# Nanobody edits against pyruvate kinase from Pasteurellaceae

Target, pyruvate kinase (possibly a single domain): MKSFNLEEALKGEPVLLKNGDKGYVKFLVPDICSKNTQTEFVGYGISVDEEFYICEWDSEGNDRLYDESSIIGMWG

Starting nanobody, numbered sequentially along the chain: QVQLQESGGGLVQAGGSLRLSCAASGNTDGIIYTGWYRQAPGKEREFVAGILDTGGTTYADSVKGRFTISRDNAKNTVYLQMNSLKPEDTAVYYCAVIALEEDEDGDAERYWGQGTQVTVSS

The predicted pose of the binder on its target:
């Protein structure tokens, strides 16, 4: 499995989440907006039933509220 | 081009145990992730447990401490040991793998098993 690569993810390459879902990183959070959070990236996951859900990740790709949505690598 | 066969489901009393198996065949060398999911009547499929090719495991909060996922690489089989079963665990359990394709772009595909019924009676 390929390690998480932020540059490739921001180009639209999908990531693999701990729960097996495909995810997409869409935005870096600007420093001014992240003053009281550890959120660095925002995007979404797609459930196996094709439903979208918003994801927030820290600089290492971890979702601190919902660990099963943490990024574990590239989808490819 | 991966085929999956689940087995080990059945009827069990609350508090009991079952061990599910997910045997993979076909082009298994590219498997990077195996997950167990479950679907109860009228509900969406939900994640239960997953295991990486590197050995890392993840569990849904509802099963932590009761279920254990493991892998036997020699048999291309992933197991889900389910202990302390509750009526709320009643569902069809599916395994799925994510496998790298051998085509030139190297994209991964998800493949599903047919499912195995688990029924926990009170």
């Amino acid at each position: 499995m390929k390690s998480f690569n932020l540059e490739e993810a921001l180009k639209g390459e999908p990531v693999l989440l701990k729960n097996g879902d495909k995810g997409y990183v869409k935005f870096l959070v600007p420093d001014i907006c992240s003053k009281n959070t550890q959120t660095e990236f925002v995007g979404y996951g797609i459930s196996v039933d094709e439903e979208f859900y918003i994801c927030e990740w820290d600089s290492e790709g971890n979702d601190r509220l919902y660990d099963e949505s943490s990024i574990i690598g590239m989808w490819g | 081009q991966v085929q999956l066969q689940e087995s080990g489901g059945g009827l069990v009393q609350a508090g009991g145990s079952l061990r599910l198996s997910c045997a993979a065949s076909g082009n298994t060398d590219g498997i990077i992730y195996t997950g167990w999911y479950r679907q109860a009547p009228g509900k969406e499929r939900e994640f239960v447990a997953g295991i990486l090719d590197t050995g890392g495991t993840t569990y849904a909060d509802s099963v932590k401490g009761r279920f254990t996922i493991s892998r036997d690489n020699a048999k291309n089989t992933v197991y889900l040991q389910m202990n302390s079963l509750k009526p709320e665990d009643t569902a069809v359990y599916y395994c799925a793998v994510i496998a790298l394709e051998e085509d030139e772009d190297g994209d991964a595909e998800r493949y599903w098993g047919q499912g195995t019924q688990v029924t926990v009676s009170s």

All structures and changes in binding described here come from computation, not from measurement.

## D53Q and R110G

The starting nanobody is the first template, the best design so far on which each candidate is built. Its Asp53 (CDR2) grazes target Met1, and its Arg110 (CDR3) hydrogen-bonds to the backbone of target Gly20. The candidate comes out far behind in the prediction and has no reliable pose. Glycine cannot supply arginine's side-chain bond, although either edit could be responsible.

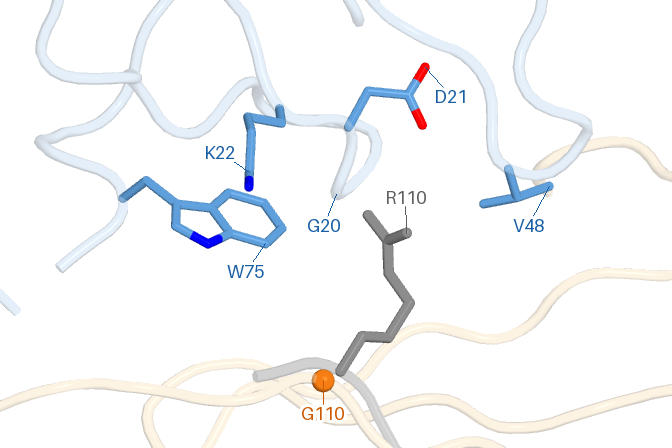
R110G laid onto the template's pose near target Gly20 and Val48, with the old side chain gray, the new orange and target residues blue. Here and below, any dashes link polar atoms that lie close in one sampled model; the discussion ignores those that don't recur across predictions.

## Y33H and G106D

Binder Tyr33 (CDR1) lies against target Lys18, Asn19 and Gly20, hydrogen-bonding to the Lys18 and Gly20 backbones. Gly106 (CDR3) has no lasting contact. This pair comes out far ahead in the prediction and becomes the template.

His33 keeps the bond to Lys18 and the packing on Gly20, while Asp106 brushes target Gly76. Binder Arg45 and Arg110 gain packing on target Asp49 and Val48, respectively. The smaller ring may let the nanobody seat better, but the two edits share the credit.

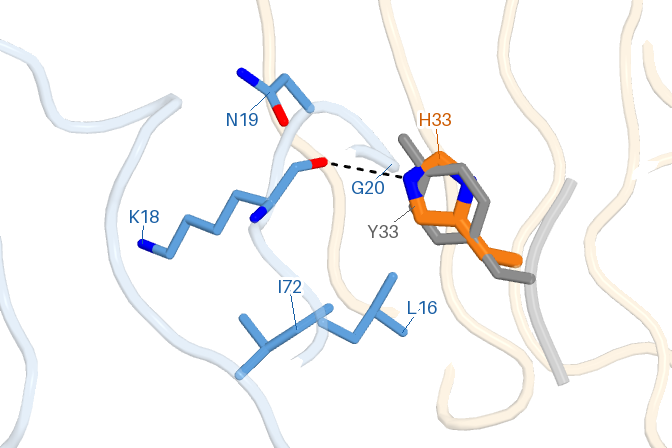
Y33H beside target Lys18, Asn19 and Gly20.

## H33E, T58D and Y59L

Binder His33 bonds to the target's Lys18 backbone. In CDR2, Thr58 rests on target Lys18 and Glu68, and Tyr59 skims Glu68. The prediction puts the candidate far behind, without a dependable pose. Repulsion between Asp58 and target Glu68 is plausible, as is a cost for losing the histidine ring.

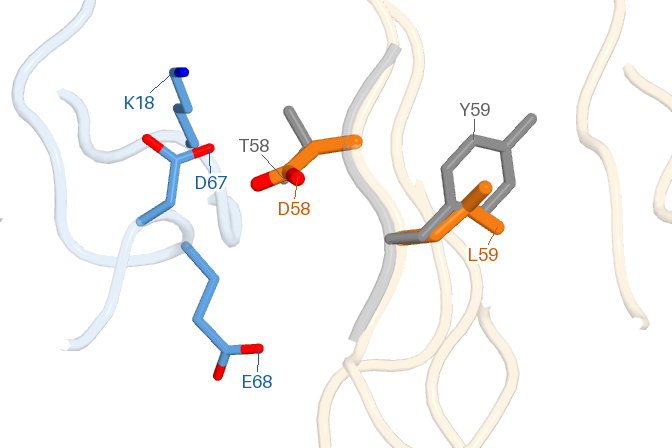
T58D and Y59L on the template's pose, near target Lys18, Asp67 and Glu68.

## T58M and L100I

Binder Thr58 touches target Lys18 and Glu68, and Leu100 (CDR3) covers target Gly76. Together the edits come out far behind in the prediction.

Ile100 still meets Gly76, but Met58 retains only Lys18. Binder Arg45 loses a hydrogen bond to the target's Val48 backbone and its packing on Asp49, while Arg110 trades Val48 packing for a salt bridge with target Asp21. The longer methionine may disturb how the nanobody sits.

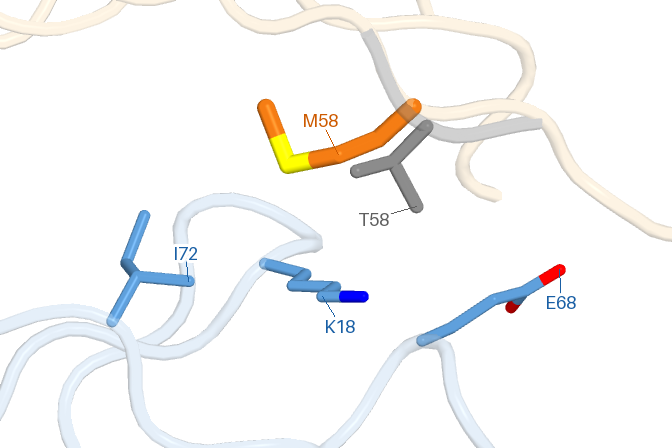
T58M with target Lys18, Glu68 and Ile72.

## G30S and I32K

Both edits fall in CDR1, where Gly30 makes no consistent contact and Ile32 leans on target Met1. The candidate comes out ahead in the prediction, and both edits enter the template.

Ser30 stays clear of the target. Lys32 keeps the Met1 contact and adds hydrogen bonds to the backbones of target Met74, Trp75 and Gly76. Lysine probably suits this spot because its hydrocarbon stem can pack while its amine reaches backbone carbonyls, though it is not tested alone.

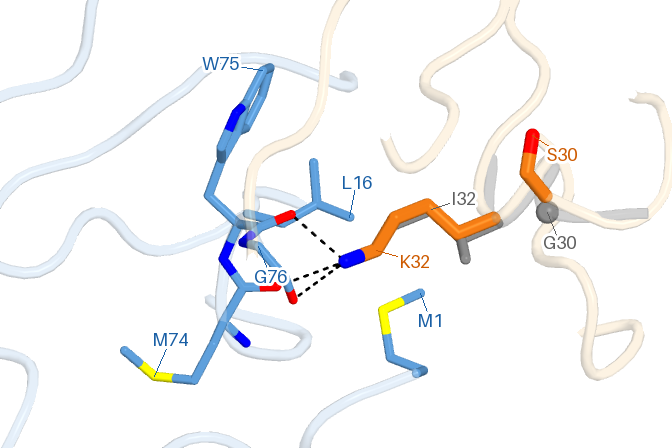
I32K and G30S near target Met1, Met74, Trp75 and Gly76.

## D53E and I98Y

Binder Asp53 only brushes target Met1, whereas Ile98 (CDR3) sits against target Gly20 and Trp75. In the prediction this candidate falls far behind, and its placement is uncertain. Tyrosine may crowd the space beside Trp75, but the longer acid at 53 could also contribute.

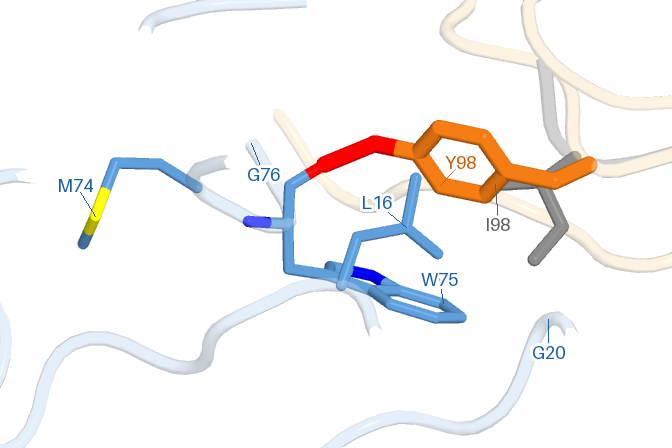
I98Y among target Leu16, Gly20 and Trp75.

## T58E and R110P

Binder Thr58 contacts target Lys18 and Glu68; Arg110 bonds to the target's Gly20 backbone and rests on Val48. No convincing pose emerges, and the pair comes out far behind in the prediction. Proline removes arginine's hydrogen-bond donors and constrains the backbone, while Glu58 brings negative charge toward an acidic target helix.

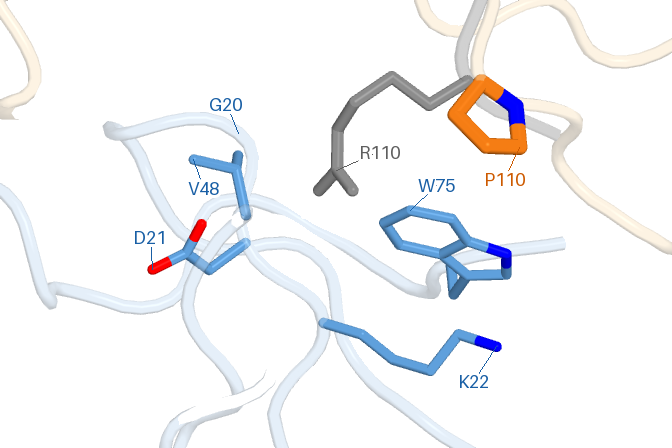
R110P on the template's pose, near target Gly20, Asp21 and Val48.

## H33T and R110L

Binder His33 and Arg110 hydrogen-bond to the target backbone at Lys18 and Gly20, respectively. Replacing both leaves the candidate far behind in the prediction, with no reliable pose. Threonine may be too short to reach the backbone, and leucine's side chain cannot hydrogen-bond.

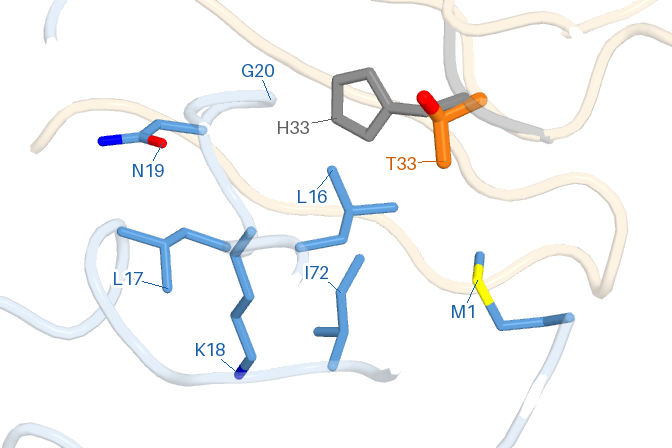
H33T on the template's pose, near target Lys18, Asn19 and Gly20.

## K32I, H33F and T58Y

Binder Lys32 bonds to the target backbone from Met74 to Gly76, His33 bonds to that of Lys18, and Thr58 touches Lys18 and Glu68. The three edits come out far behind in the prediction.

The pose shifts. Ile32 retains only target Met1, Phe33 lies on Leu16 and Gly20, and Tyr58 meets Lys18 and Ile72. Binder Arg45 and Arg110 lose their packing on target Asp49 and Val48. Hydrophobic contact apparently does not replace the lost bonds to the backbone.

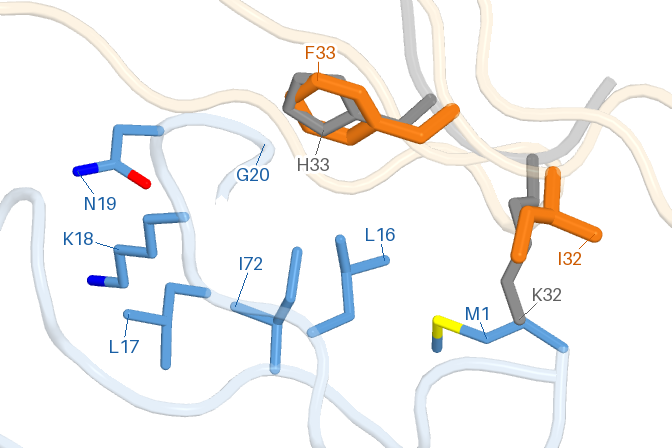
H33F and K32I near target Met1, Leu16, Lys18 and Gly20.

## L52V, I98F and R110E

Binder Leu52 (CDR2) rests on target Ile72, Ile98 on Gly20 and Trp75, and Arg110 spans Gly20 and Val48. The prediction places this candidate far behind and cannot settle on a pose. Reversing the charge at 110, near target Asp21, is a likely cost, and the bulk of Phe98 may add to it.

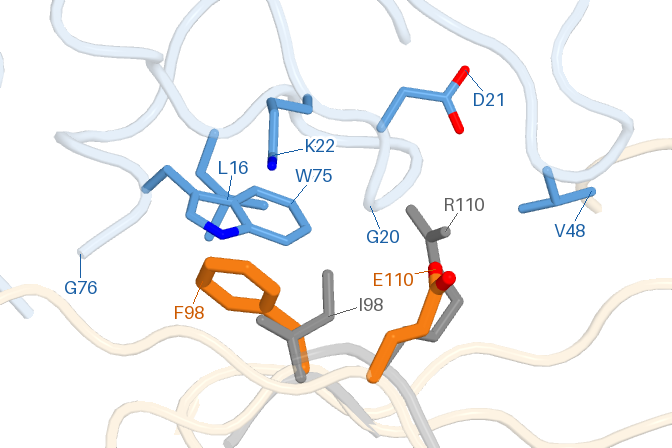
I98F and R110E on the template's pose, near target Gly20, Asp21 and Trp75.

## L52Q, T54D and Y59P

Of these CDR2 residues, only Leu52 has a steady contact in the template, with target Ile72. This combination comes out ahead in the prediction and is carried forward as the template.

Gln52 still lies on Ile72, and neither Asp54 nor Pro59 engages the target. The unedited binder Asp53 now packs against target Met1 and hydrogen-bonds to its backbone, while Ile98 loses contact with target Gly20. The benefit may be indirect, through a repositioned CDR2, and cannot be assigned to one edit.

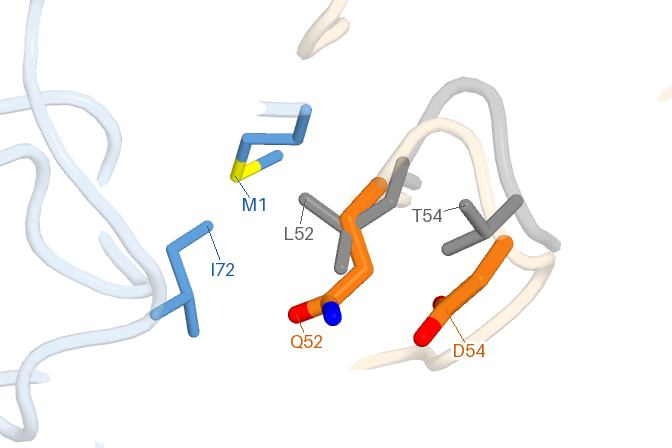
L52Q and T54D with target Met1 and Ile72.

## L100F and R110G

Binder Leu100 covers target Gly76, and Arg110 still links to Gly20 and Val48. The candidate comes out far behind in the prediction, lacking a credible pose. Every candidate so far without Arg110 has lost its pose, which suggests that the arginine matters, although Phe100 may also fit poorly.

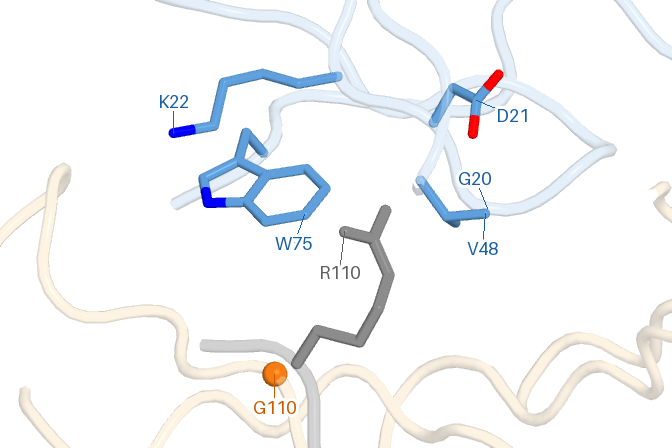
R110G on the template's pose, near target Gly20, Val48 and Trp75.

## D53Y and D106L

In this template, binder Asp53 bonds to the target's Met1 backbone, and Asp106 forms a salt bridge with target Lys2. With both replaced, the design lands far behind in the prediction. Tyr53 merely grazes Met1, and Leu106 hardly reaches Lys2 or Gly76. The start of the target chain seems to prefer acidic partners to these bulkier, uncharged ones.

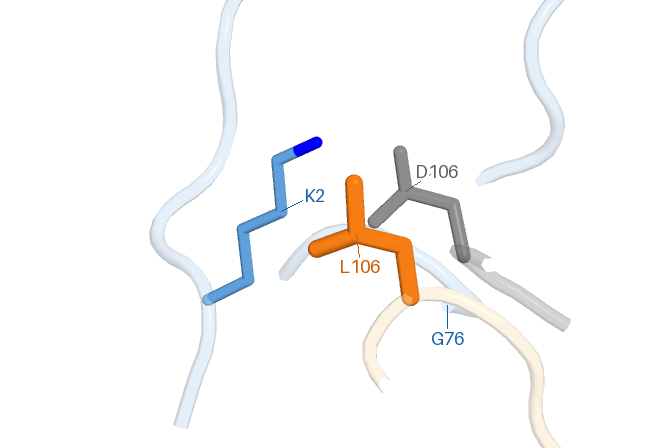
D106L beside target Lys2 and Gly76.

## D53N, I98L and A108N

Binder Asp53 holds target Met1. Ile98 and Ala108 (CDR3) both lie against target Trp75, to which Ala108 also hydrogen-bonds through its own backbone. The candidate comes out behind in the prediction.

Leu98 and Asn108 keep contact with Trp75, and both Asn108 and binder Asp107 hydrogen-bond to it. However, Asn53 lets go of Met1, and binder Lys32 loses its packing on target Met1 and Leu16 and its bond to Met74. These losses probably outweigh the gain.

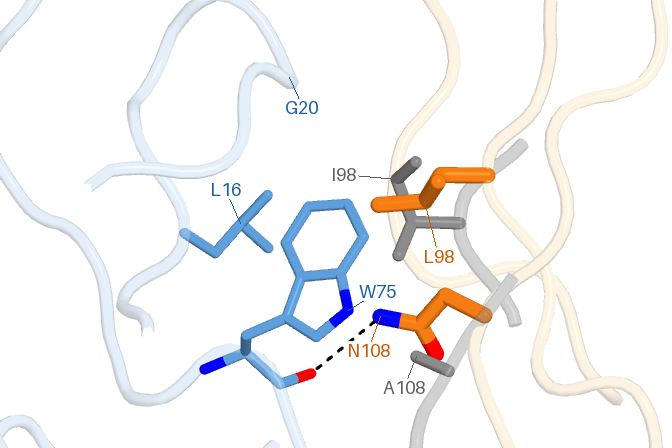
I98L and A108N near target Leu16, Gly20 and Trp75.

## I98V, D107L and A108G

Binder Ile98 and Ala108 pack against target Trp75, while Asp107 (CDR3) skims Trp75 and Gly76. The prediction puts this set behind the template.

Val98 touches target Leu16 and Trp75, and Leu107 rests on Gly76. Gly108 keeps the backbone bond to Trp75 but not the packing. Also lost are binder Lys32's bond to Gly76, Asp106's salt bridge with Lys2 and Arg110's packing on Val48, suggesting that CDR3 sits less well.

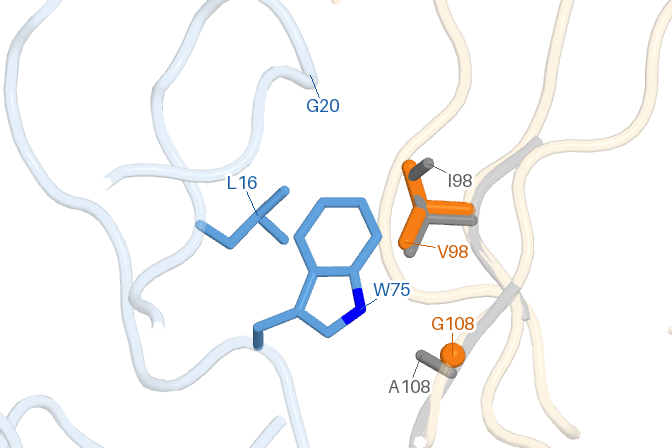
I98V and A108G with target Leu16, Gly20 and Trp75.

## D106P and R110L

Binder Asp106 pairs with target Lys2, and Arg110 engages target Gly20 and Val48. The result comes out far behind in the prediction, with no trustworthy pose. Neither new side chain carries a charge or can hydrogen-bond, so CDR3 probably loses both polar anchors.

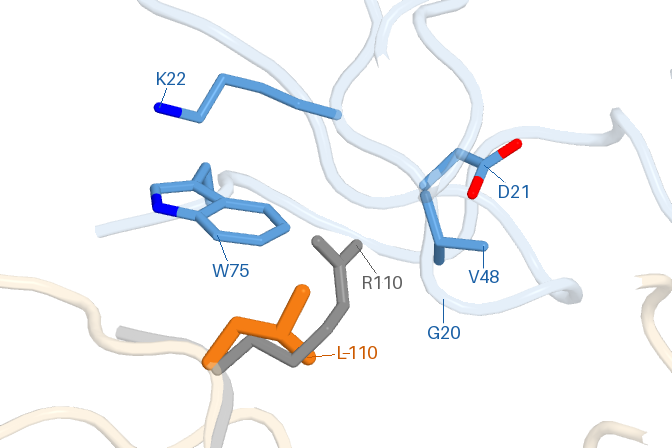
R110L on the template's pose, near target Gly20, Asp21 and Val48.

## D53G, T58E and D106Y

Binder Asp53 and Asp106 engage target Met1 and Lys2, respectively, and Thr58 sits against Lys18 and Glu68. In the prediction, the candidate comes out far behind.

Gly53 has no lasting contact, and Tyr106 only brushes target Gly76. Glu58 gains a salt bridge with target Lys18 but lies close to the like-charged Asp67. The new ion pair apparently cannot offset that repulsion and the lost aspartates.

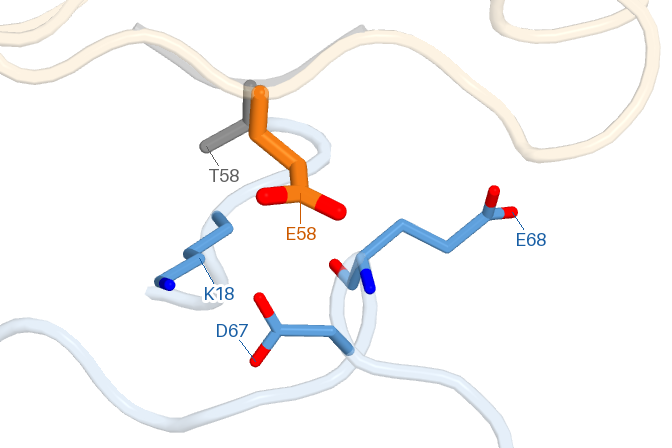
T58E among target Lys18, Asp67 and Glu68.

## I98Y and D107S

Binder Ile98 rests on target Trp75, and Asp107 lightly touches Trp75 and Gly76. This pair finishes far behind in the prediction.

Tyr98 packs against target Leu16 and Trp75 and bonds to the Trp75 backbone, while Ser107 makes no steady contact. Binder Lys32 loses its packing on target Met1 and Leu16 and its bond to Met74. Tyrosine may compete with the lysine for space, so its added contacts come at a price.

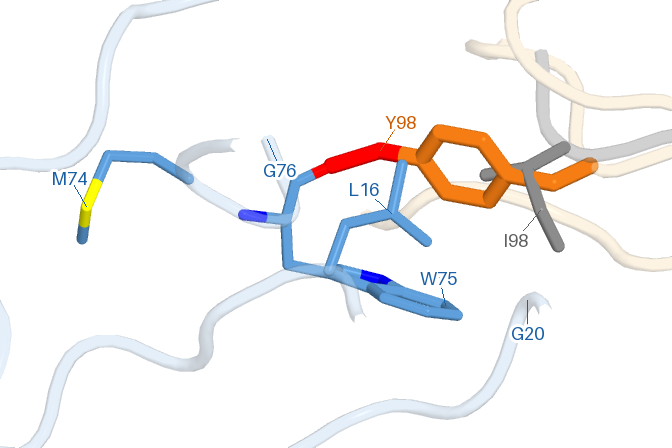
I98Y near target Leu16, Met74, Trp75 and Gly76.

## The final design

The best design carries G30S, I32K, Y33H, L52Q, T54D, Y59P and G106D. It comes out far ahead of the starting nanobody in the prediction, and its interface is modelled with confidence.

Final sequence: QVQLQESGGGLVQAGGSLRLSCAASGNTDSIKHTGWYRQAPGKEREFVAGIQDDGGTTPADSVKGRFTISRDNAKNTVYLQMNSLKPEDTAVYYCAVIALEEDEDDDAERYWGQGTQVTVSS

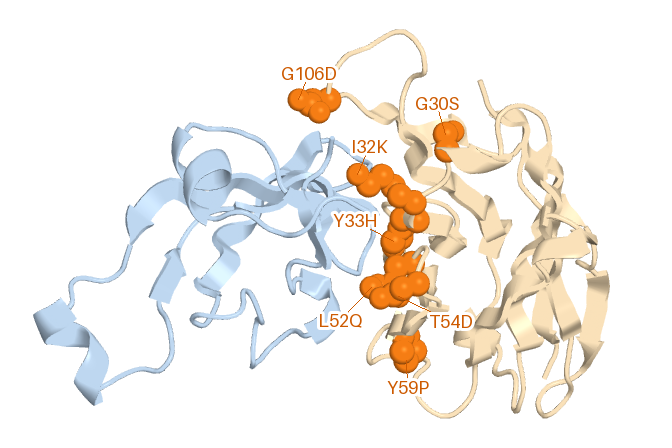
The whole final complex, with the target pale blue, the binder pale orange and side chains that differ from the start as orange spheres.

## What the predictions favor

The predictions favor binder side chains that hydrogen-bond to the target's exposed backbone: Lys32 to Met74 through Gly76, His33 to Lys18, Asp53 to Met1 and Arg110 to Gly20. Binder Asp106 adds a salt bridge with target Lys2. Around target Trp75 and Gly76, they favor the modest aliphatic side chains of binder Ile98, Leu100 and Ala108. Compact Thr58 suits target Lys18 and Glu68, and Gln52 covers target Ile72.

The nanobody's framework also carries the interface, although it is never edited. Its Tyr37, Arg45 and Trp112 surround target Val48, Arg45 pairs with Asp49, and Phe47 rests on Asn19 and Glu68. Binder Glu44 remains close to the like-charged target Asp49 and Glu51, a possible liability left untested.

Because edits always come in groups, the warnings for single positions are inferences. The predictions disfavor replacing binder Arg110, which always accompanies loss of a reliable pose, and giving up Asp53 or Asp106. They also disfavor aromatic rings at 98, acidic or bulky residues at 58, and trading hydrogen bonds at 32 and 33 for hydrophobic contact alone.